Researcher: The target is bS6, a protein of the small subunit of the bacterial ribosome. Its site combines a face of beta strands, an adjoining loop and a helix.

The target sequence is: MHQYELMVILDPEIDERTVAPSLDKFLNVVRNDGGTIDNVDIWGRRRLAYEINKKSEGIYAVVQLTATGDTTKELDRQLKLSEAVMRTKVLRADEAIAQVAAAQKRADEKAARKAAAAEKTVTEKVGV

The starting design, an 87-residue minibinder, is: GLSLEEFIDKFENLIDIAIELLEESEEDMKKDIKVLKKKKKKLKKMKKEGASLEEFLDFMQEVLYNEPPTPASYVMRQLYEEARKLQ

Co-folded model of the target and the binder:
């Protein structure tokens, strides 16, 4: 099993008091397959940077869970079928960390080449 | 522990990584990239003006709500949770 993070944006017309129980119903997919729900954080109604489904707001929730890849695929599939769900994303924690580290490494290598090029130019100008 | 200034610097770097990952995407992410670039400018101004921890935490939430779901968003959320411990 692996650690995953689920991000969900729900229709802003849903009563905020029903968000937790509605989300919990979907999360039974994880529990029924022997996984765990490690944390549920409901951020509430927030303005979107741009419209989704002609809505300018959404209800945000973030869930940390431990499950198999097959379980998270089924969870994502069920969420995407719901009209109440405007956006969903499942990220595997170790893969996300590795992808950010790889991007950081590329950025660091680019900066090192630029710095080496600048140093070489300075050395040529100062040469005695 | 990291200082507030160190958290701000790390978050700015994560915004840069998010932009890079979106630029590498095969999907058209121009709107999302534009949003993140505006957020980066605001963060630089906050740093120069000496933003408080509370102002920084509010800003991190603003970015997290509006960023597209990339691997950077996961790491940003982890950084946010660590920064909250300074409260």
């Amino acid at each position: 099993m692996h650690q995953y993070e689920l991000m969900v944006i729900l229709d802003p017309e849903i009563d905020e008091r029903t968000v937790a129980p509605s989300l919990d119903k979907f999360l039974n997919v994880v529990r029924n397959d022997g996984g765990t729900i490690d944390n549920v954080d409901i951020w509430g109604r927030r303005r979107l940077a741009y419209e989704i489904n002609k809505k300018s707001e959404g209800i945000y929730a973030v869930v940390q869970l431990t499950a198999t890849g097959d379980t998270t695929k089924e969870l994502d599939r069920q969420l995407k079928l719901s009209e109440a769900v405007m956006r969903t994303k499942v990220l595997r924690a170790d893969e996300a960390i590795a992808q950010v580290a790889a991007a950081q490494k590329r950025a660091d290598e680019k900066a090192a080449r630029k710095a080496a090029a600048a140093e070489k130019t300075v050395t040529e100008k100062v040469g005695v | 522990g990291l200082s507030l200034e160190e958290f701000i610097d790390k978050f700015e770097n994560l915004i840069d990584i998010a932009i890079e990952l979106l630029e590498e995407s095969e999907e058209d992410m121009k709107k999302d990239i534009k949003v993140l670039k505006k957020k980066k400018k605001k963060l630089k101004k906050m740093k120069k003006e000496g933003a408080s921890l509370e102002e920084f935490l509010d800003f991190m939430q603003e970015v997290l709500y509006n960023e597209p779901p990339t691997p950077a968003s996961y790491v940003m959320r982890q950084l946010y949770e660590e920064a909250r411990k300074l409260q």

Modeller: Every structure and outcome here is a computational prediction, with no experimental measurement behind it. Each mutant is built on the best design so far, the incumbent, and compared with it. Replacements are always in the binder.

Researcher: Binder E20 forms a salt bridge with target R106, and binder Y74 lies against target E5, A93 and I97. What does E20Y/Y74E do?

Modeller: It is predicted to bind worse. Y20 rests on target A103 and R106, while E74 loses I97 and puts a negative charge beside E5. Repulsion is a plausible cause, though the lost salt bridge could contribute.

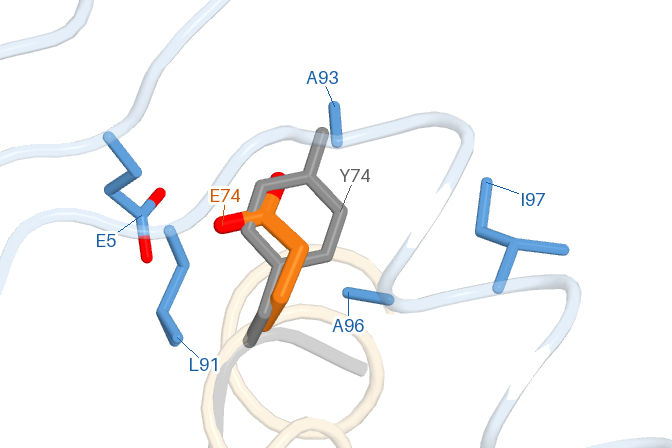
Y74E near target E5, A93 and I97, with the old side chain gray, the new one orange and target residues blue. Each close-up shows one of several predicted models, with close polar atoms joined by dashes; the discussion ignores those that don't recur across predictions.

Researcher: Y74L/Q78L changes that tyrosine and a helix 4 glutamine that grazes target Q64. How does it rank?

Modeller: About level, so the incumbent stays. L74 touches target A93 and A96, and L78 has no stable partner. Leucine may preserve enough nonpolar contact here.

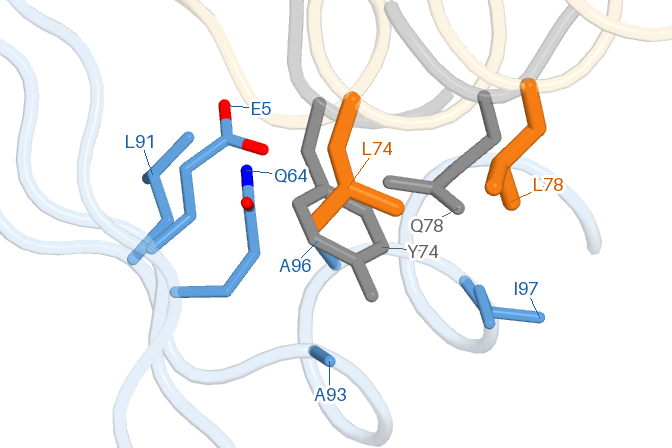
Y74L/Q78L with target E5, Q64, A93 and A96.

Researcher: And Q61E/P71S? Q61 leans on target W43, and P71 on target A96 and Q99.

Modeller: The pair is predicted to be neutral. E61 loses steady contact, while S71 keeps both neighbors and hydrogen-bonds to Q99, perhaps offsetting the loss.

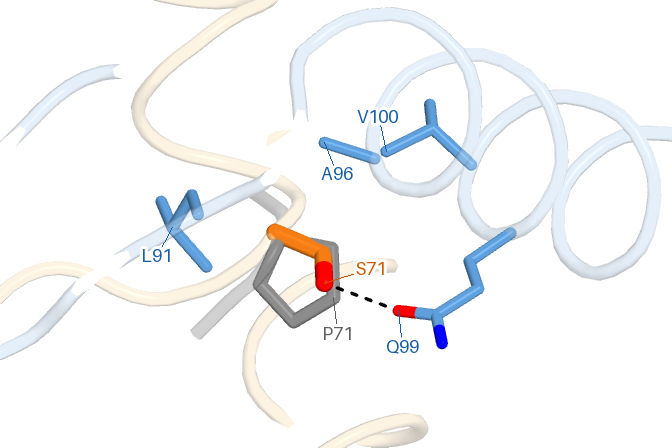
P71S beside target A96 and Q99.

Researcher: Next is Y65A/A72T. Y65, in helix 3, contacts target W43, R46 and Y60, hydrogen-bonding to the latter two. A72 just brushes target V100.

Modeller: The ranking hardly moves. A65 retains the backbone bond to Y60, T72 meets V100, and binder Q61 now bonds to R46. These contacts may compensate for the missing ring.

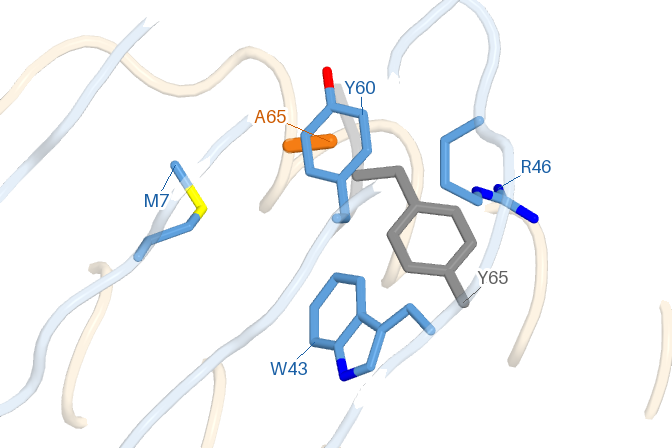
Y65A among target W43, R46 and Y60.

Researcher: What about N66W/Y74T/R77F? Besides Y74, it alters N66, which skims target R47, A49 and Y60, and R77, which pairs with target E5.

Modeller: It ranks lower. W66 touches target A49, T74 hydrogen-bonds to E5, and F77 meets W43. Losing the tyrosine's packing against the target helix may matter, but the replacements cannot be separated.

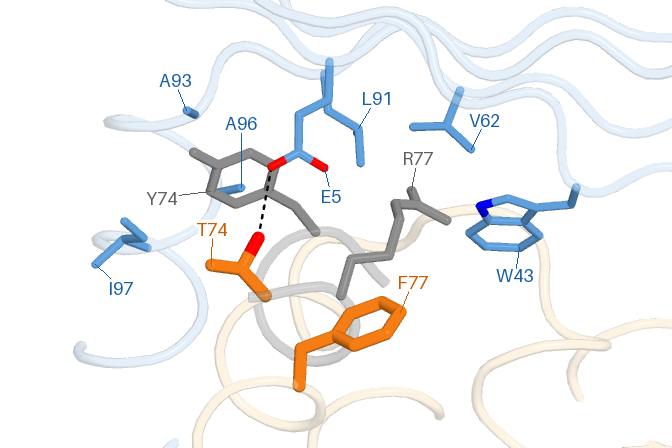
Y74T/R77F with target E5, W43, A93 and I97.

Researcher: E20M/R77E changes the residues that bridge to target R106 and E5. What follows?

Modeller: Predicted binding is essentially unchanged. M20 lies along target A103 and R106, and E77 touches W43 while sitting near E5's like charge. Neither original bridge appears essential.

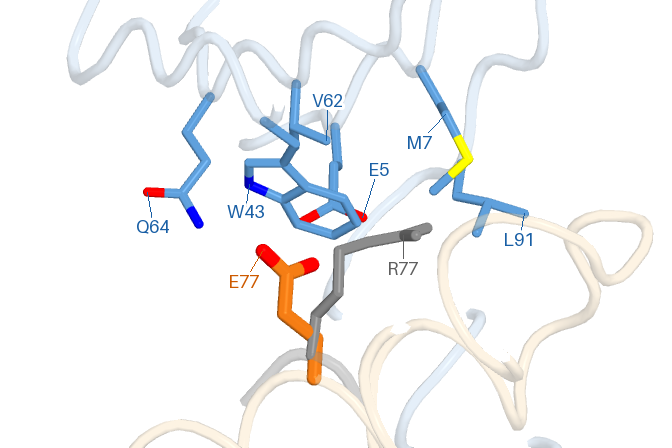
R77E near target E5, W43 and V62.

Researcher: In L21N/V75L, the original leucine only grazes target A103 and R106, and the valine sits on target V100. The result?

Modeller: A poorer predicted binder. N21 has no stable contact, although L75 reaches both target I97 and V100. The contacts leave this unexplained; asparagine's low helix propensity is one possibility.

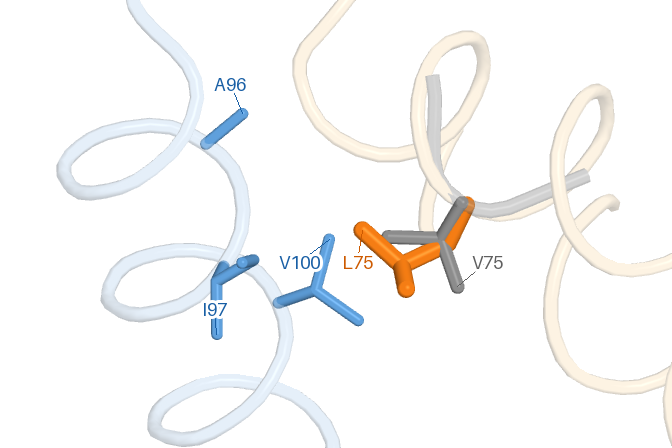
V75L facing target A96, I97 and V100.

Researcher: How does Q61V/Y74L fare, with Q61 starting on target W43 and Y74 on target E5, A93 and I97?

Modeller: It is predicted to diminish binding. V61 leaves W43, and L74 keeps only A93 and I97. Both Y74L and the loss of that W43 contact are tolerated in other mutants, so valine itself or the combination may be responsible.

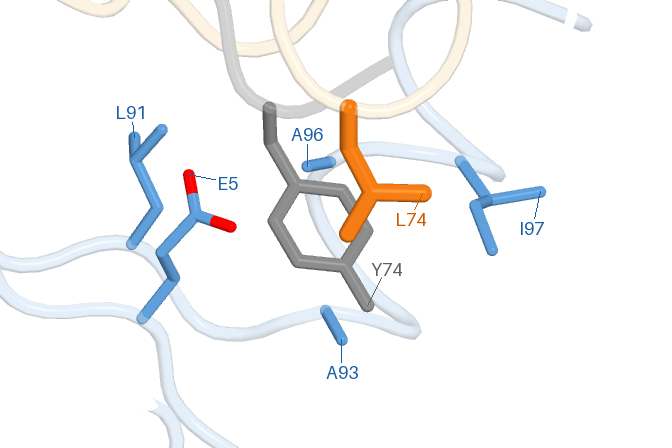
Y74L beside target E5, A93 and I97.

Researcher: R77K/Q78Y revisits the bridge to target E5 and the faint contact with target Q64. Does it matter?

Modeller: It ranks alongside the incumbent. Lysine preserves the bridge and Y78 finds no lasting partner, which probably leaves the interface much as before.

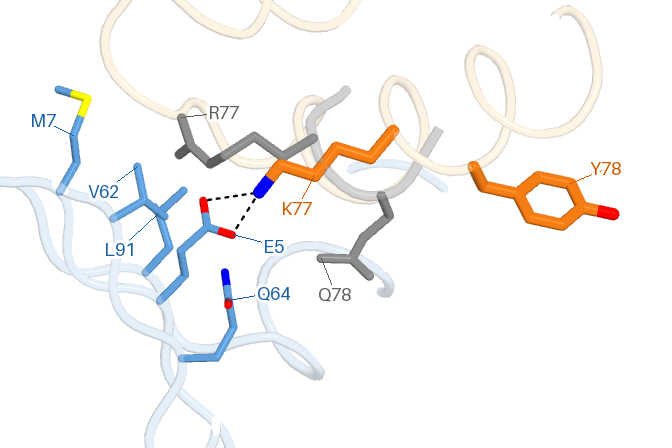
R77K/Q78Y with target E5, V62 and Q64.

Researcher: Take Q61E/P71G, again starting from glutamine on target W43 and proline on target A96 and Q99.

Modeller: This mutant is predicted to bind better and becomes the incumbent. E61 stays on W43, G71's backbone hydrogen-bonds to Q99, and binder L21 also reaches Q99. Since Q61E/P71S is neutral, glycine appears to make the difference. Unlike proline it has a backbone NH, and its small size may allow a closer approach than serine does.

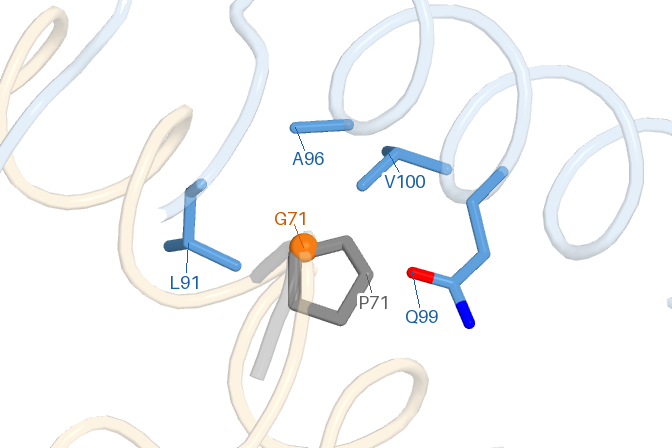
P71G beside target A96, Q99 and V100.

Researcher: From there, what does E20L/E61K do? E20 pairs with target R106, and E61 touches target W43.

Modeller: It is predicted to be neutral. L20 settles against target A103 and A107, while K61 keeps W43 despite the positive R46 nearby. Nonpolar packing may make up for the lost bridge.

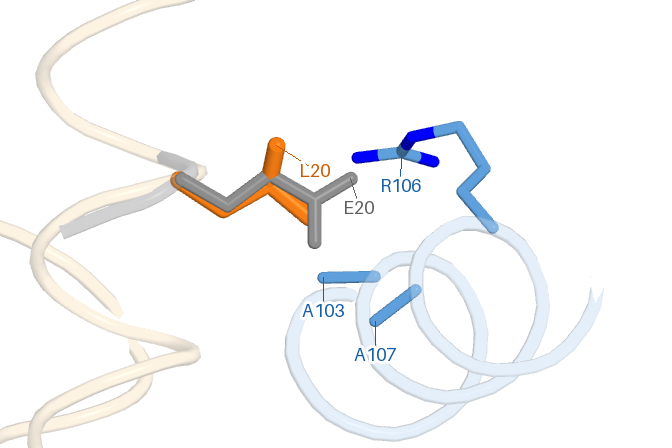
E20L with target A103, R106 and A107.

Researcher: And L14W/I17Q in helix 1? L14 scarcely reaches target V100, whereas I17 rests against target V100 and Q104.

Modeller: It ranks far lower. The complex cannot be modelled reliably, so its contacts are unknown. Tryptophan might crowd the binder's helices, or glutamine might spoil a nonpolar contact.

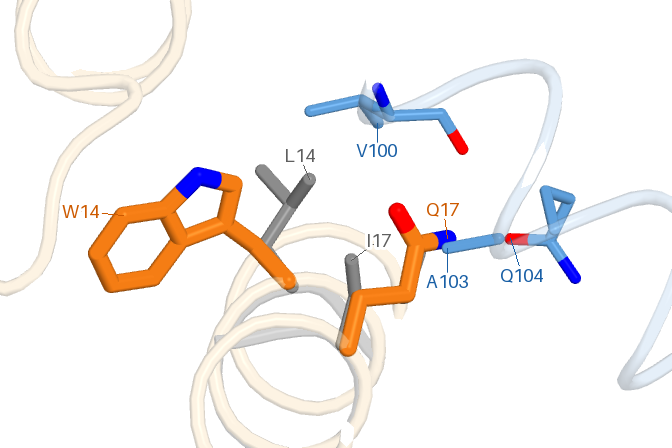
L14W/I17Q laid onto the earlier design's pose, with target V100, A103 and Q104.

Researcher: Now Y65V/E81R. Y65 engages target W43, R46 and Y60, and E81 sits near target D41, another acid.

Modeller: The pair is predicted to boost binding greatly, and both replacements carry forward. V65 keeps those neighbors and adds target L48. R81 forms a salt bridge with target E5 and touches Q64, while binder E61 now pairs with R46. Exchanging repulsion for attraction probably helps, as may the compact valine, but neither is isolated.

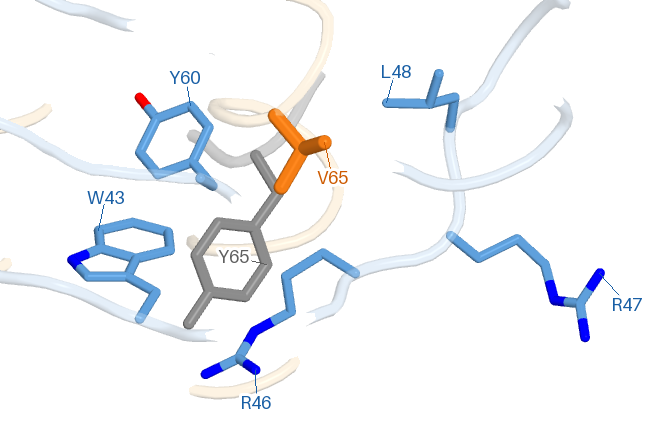
Y65V among target W43, R46, L48 and Y60.

Researcher: What of L64I/G71P/V75S? Binder L64 touches target W43 and makes a backbone bond to Y60, G71 bonds to target Q99, and V75 covers target V100.

Modeller: There is no clear change in rank. I64 contacts W43 and Y60, P71 contacts A96 and Q99, and S75 almost leaves V100. Binder D32 also loses target Y50. The contacts don't explain this tolerance, but glycine seems dispensable in this combination.

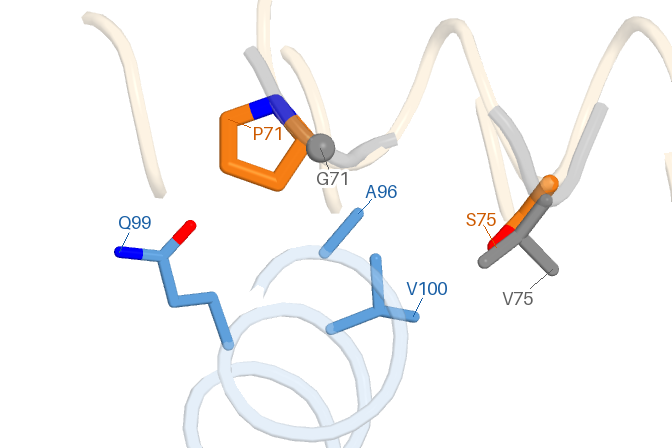
G71P/V75S with target A96, Q99 and V100.

Researcher: Consider N66M/T70H/R81F. N66 lies along target L48, A49 and Y50, bonding to A49's backbone. T70 skims target L91 and Q99, and R81 bridges to target E5.

Modeller: Predicted binding holds level. M66 makes a backbone bond to target R87, H70 stays peripheral, and F81 rests on D41. New bonds from binder E67 to target Y60 and R87 may offset the losses.

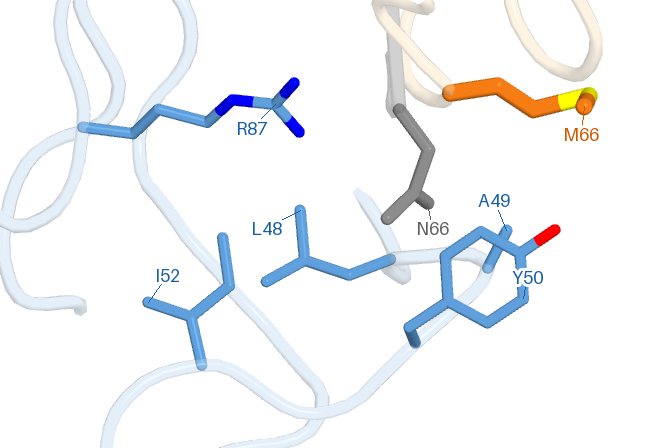
N66M near target L48, A49, Y50 and R87.

Researcher: In E24S/K31Y/Q78T, the old residues respectively bridge to target R106, touch Y50 and hydrogen-bond to E5. What happens?

Modeller: The mutant ranks about the same. Y31 stays on Y50, but S24 and T78 disengage, and binder D32 and V35 lose the target loop. Those contacts may contribute little, or the new ring may compensate.

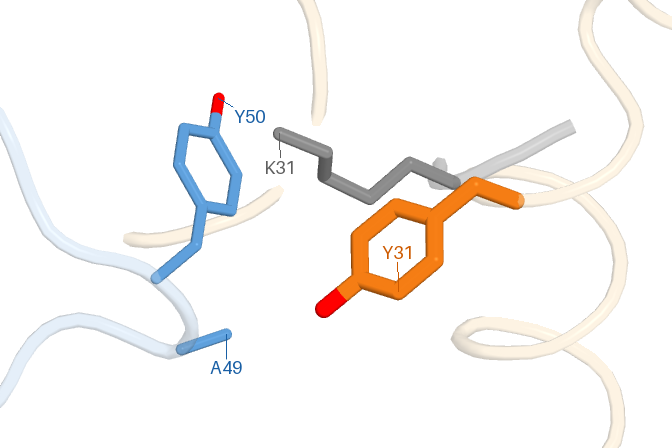
K31Y beside target A49 and Y50.

Researcher: How about E67T/T70N/Y80R? E67 lies against target M7 and K89, T70 brushes target L91 and Q99, and Y80 leans on target W43.

Modeller: The set is predicted to be beneficial, giving a new incumbent. R80 keeps W43 and adds a salt bridge to target D41. T67 and N70 make only glancing contact, while binder P69 takes over M7 and K89. The new charge pair is an appealing explanation, though the loop replacements could contribute.

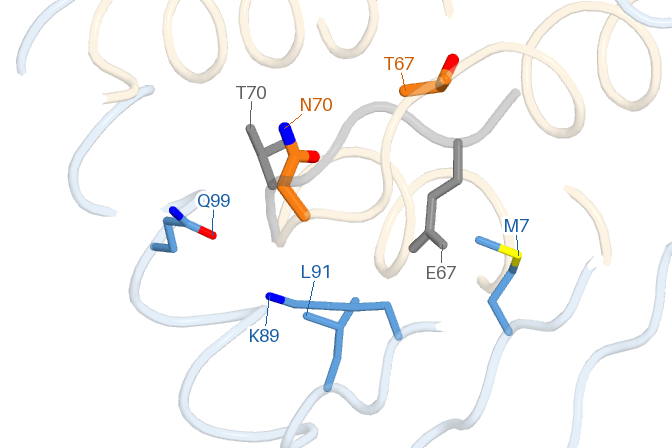
E67T/T70N with target M7, K89, L91 and Q99.

Researcher: And E61Q/N66K? E61 touches target W43 and pairs with R46, while N66 contacts target L48 and bonds to A49's backbone.

Modeller: It is predicted to be strongly deleterious. The binder shifts, Q61 loses steady contact, and K66 bonds backbone to backbone with target R47. Helix 1 loses a hydrogen bond to target Q104 and a bridge to R106. Removing an acid and adding a base near target R46 and R47 may disfavor the earlier pose.

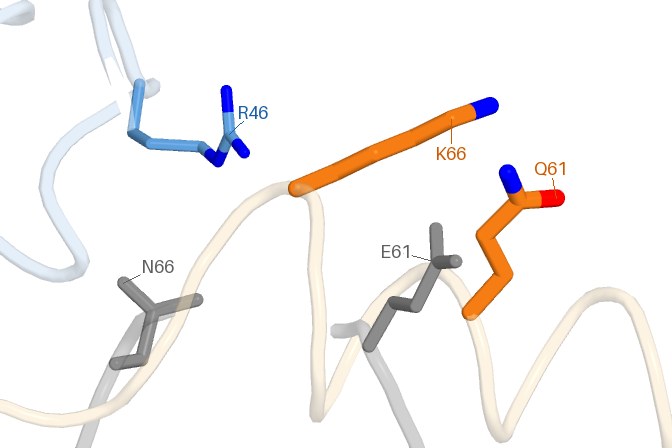
E61Q/N66K near target R46, with the old binder laid onto the new pose.

Researcher: What does K31T/R77G do? K31 touches target Y50, and R77 bridges to target E5, contacts V62 and hydrogen-bonds to Y60.

Modeller: It is predicted to be neutral, so the incumbent stands. T31 keeps Y50, and G77 has no lasting contact. Binder R81, which also pairs with E5 in the incumbent, may cushion the loss.

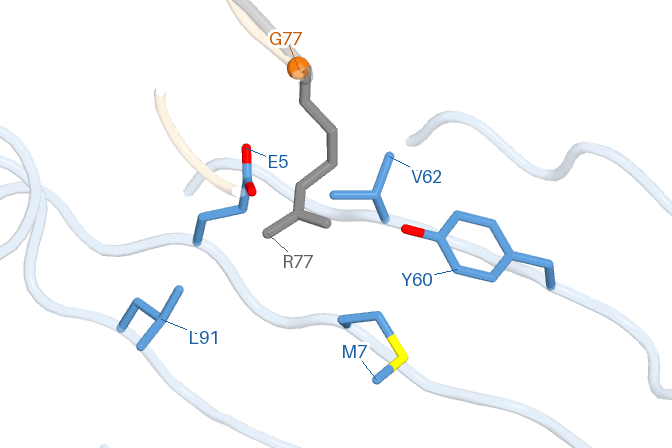
R77G with target E5, Y60 and V62.

Researcher: Which design comes out best overall?

Modeller: The one carrying Q61E/Y65V/E67T/T70N/P71G/Y80R/E81R. It ranks far higher than the start, and its interface is modelled with confidence.

Its sequence is: GLSLEEFIDKFENLIDIAIELLEESEEDMKKDIKVLKKKKKKLKKMKKEGASLEEFLDFMEEVLVNTPPNGASYVMRQLRREARKLQ

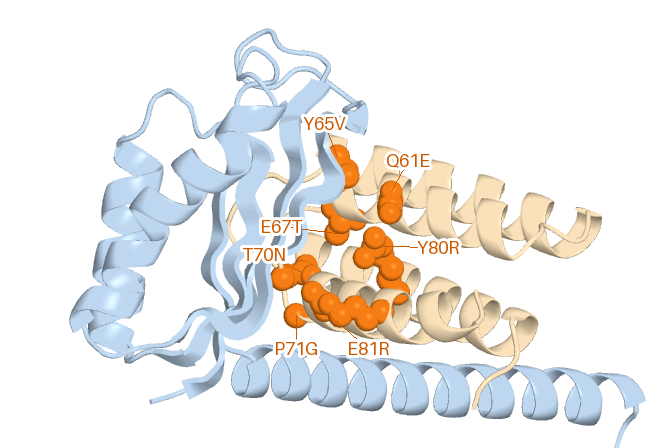
The final complex, with the target pale blue, the binder pale orange and side chains that differ from the start as orange spheres.

Researcher: So what does this target want from a binder?

Modeller: The predictions favor nonpolar packing bordered by complementary charges. On the strands, binder L64 and a compact V65 cover target W43, with V65 also reaching R46 and Y60. Around them, an acid at binder position 61 meets target R46, arginines at 80 and 81 meet target D41 and E5, and binder N66 hydrogen-bonds to the target loop. These gains come in groups, so individual contributions remain uncertain.

Along the target helix, the predictions favor keeping hydrophobic side chains at binder positions 17, 21 and 74, with glycine a useful option at 71. Binder positions 20, 31, 77 and 78 accept quite varied residues, so a modelled salt bridge need not be an important one.

The changes to avoid, each seen only in combination, are an acid at binder position 74 beside target E5, added bulk at 14 with a polar residue at 17, and losing the acid at 61 while placing lysine at 66.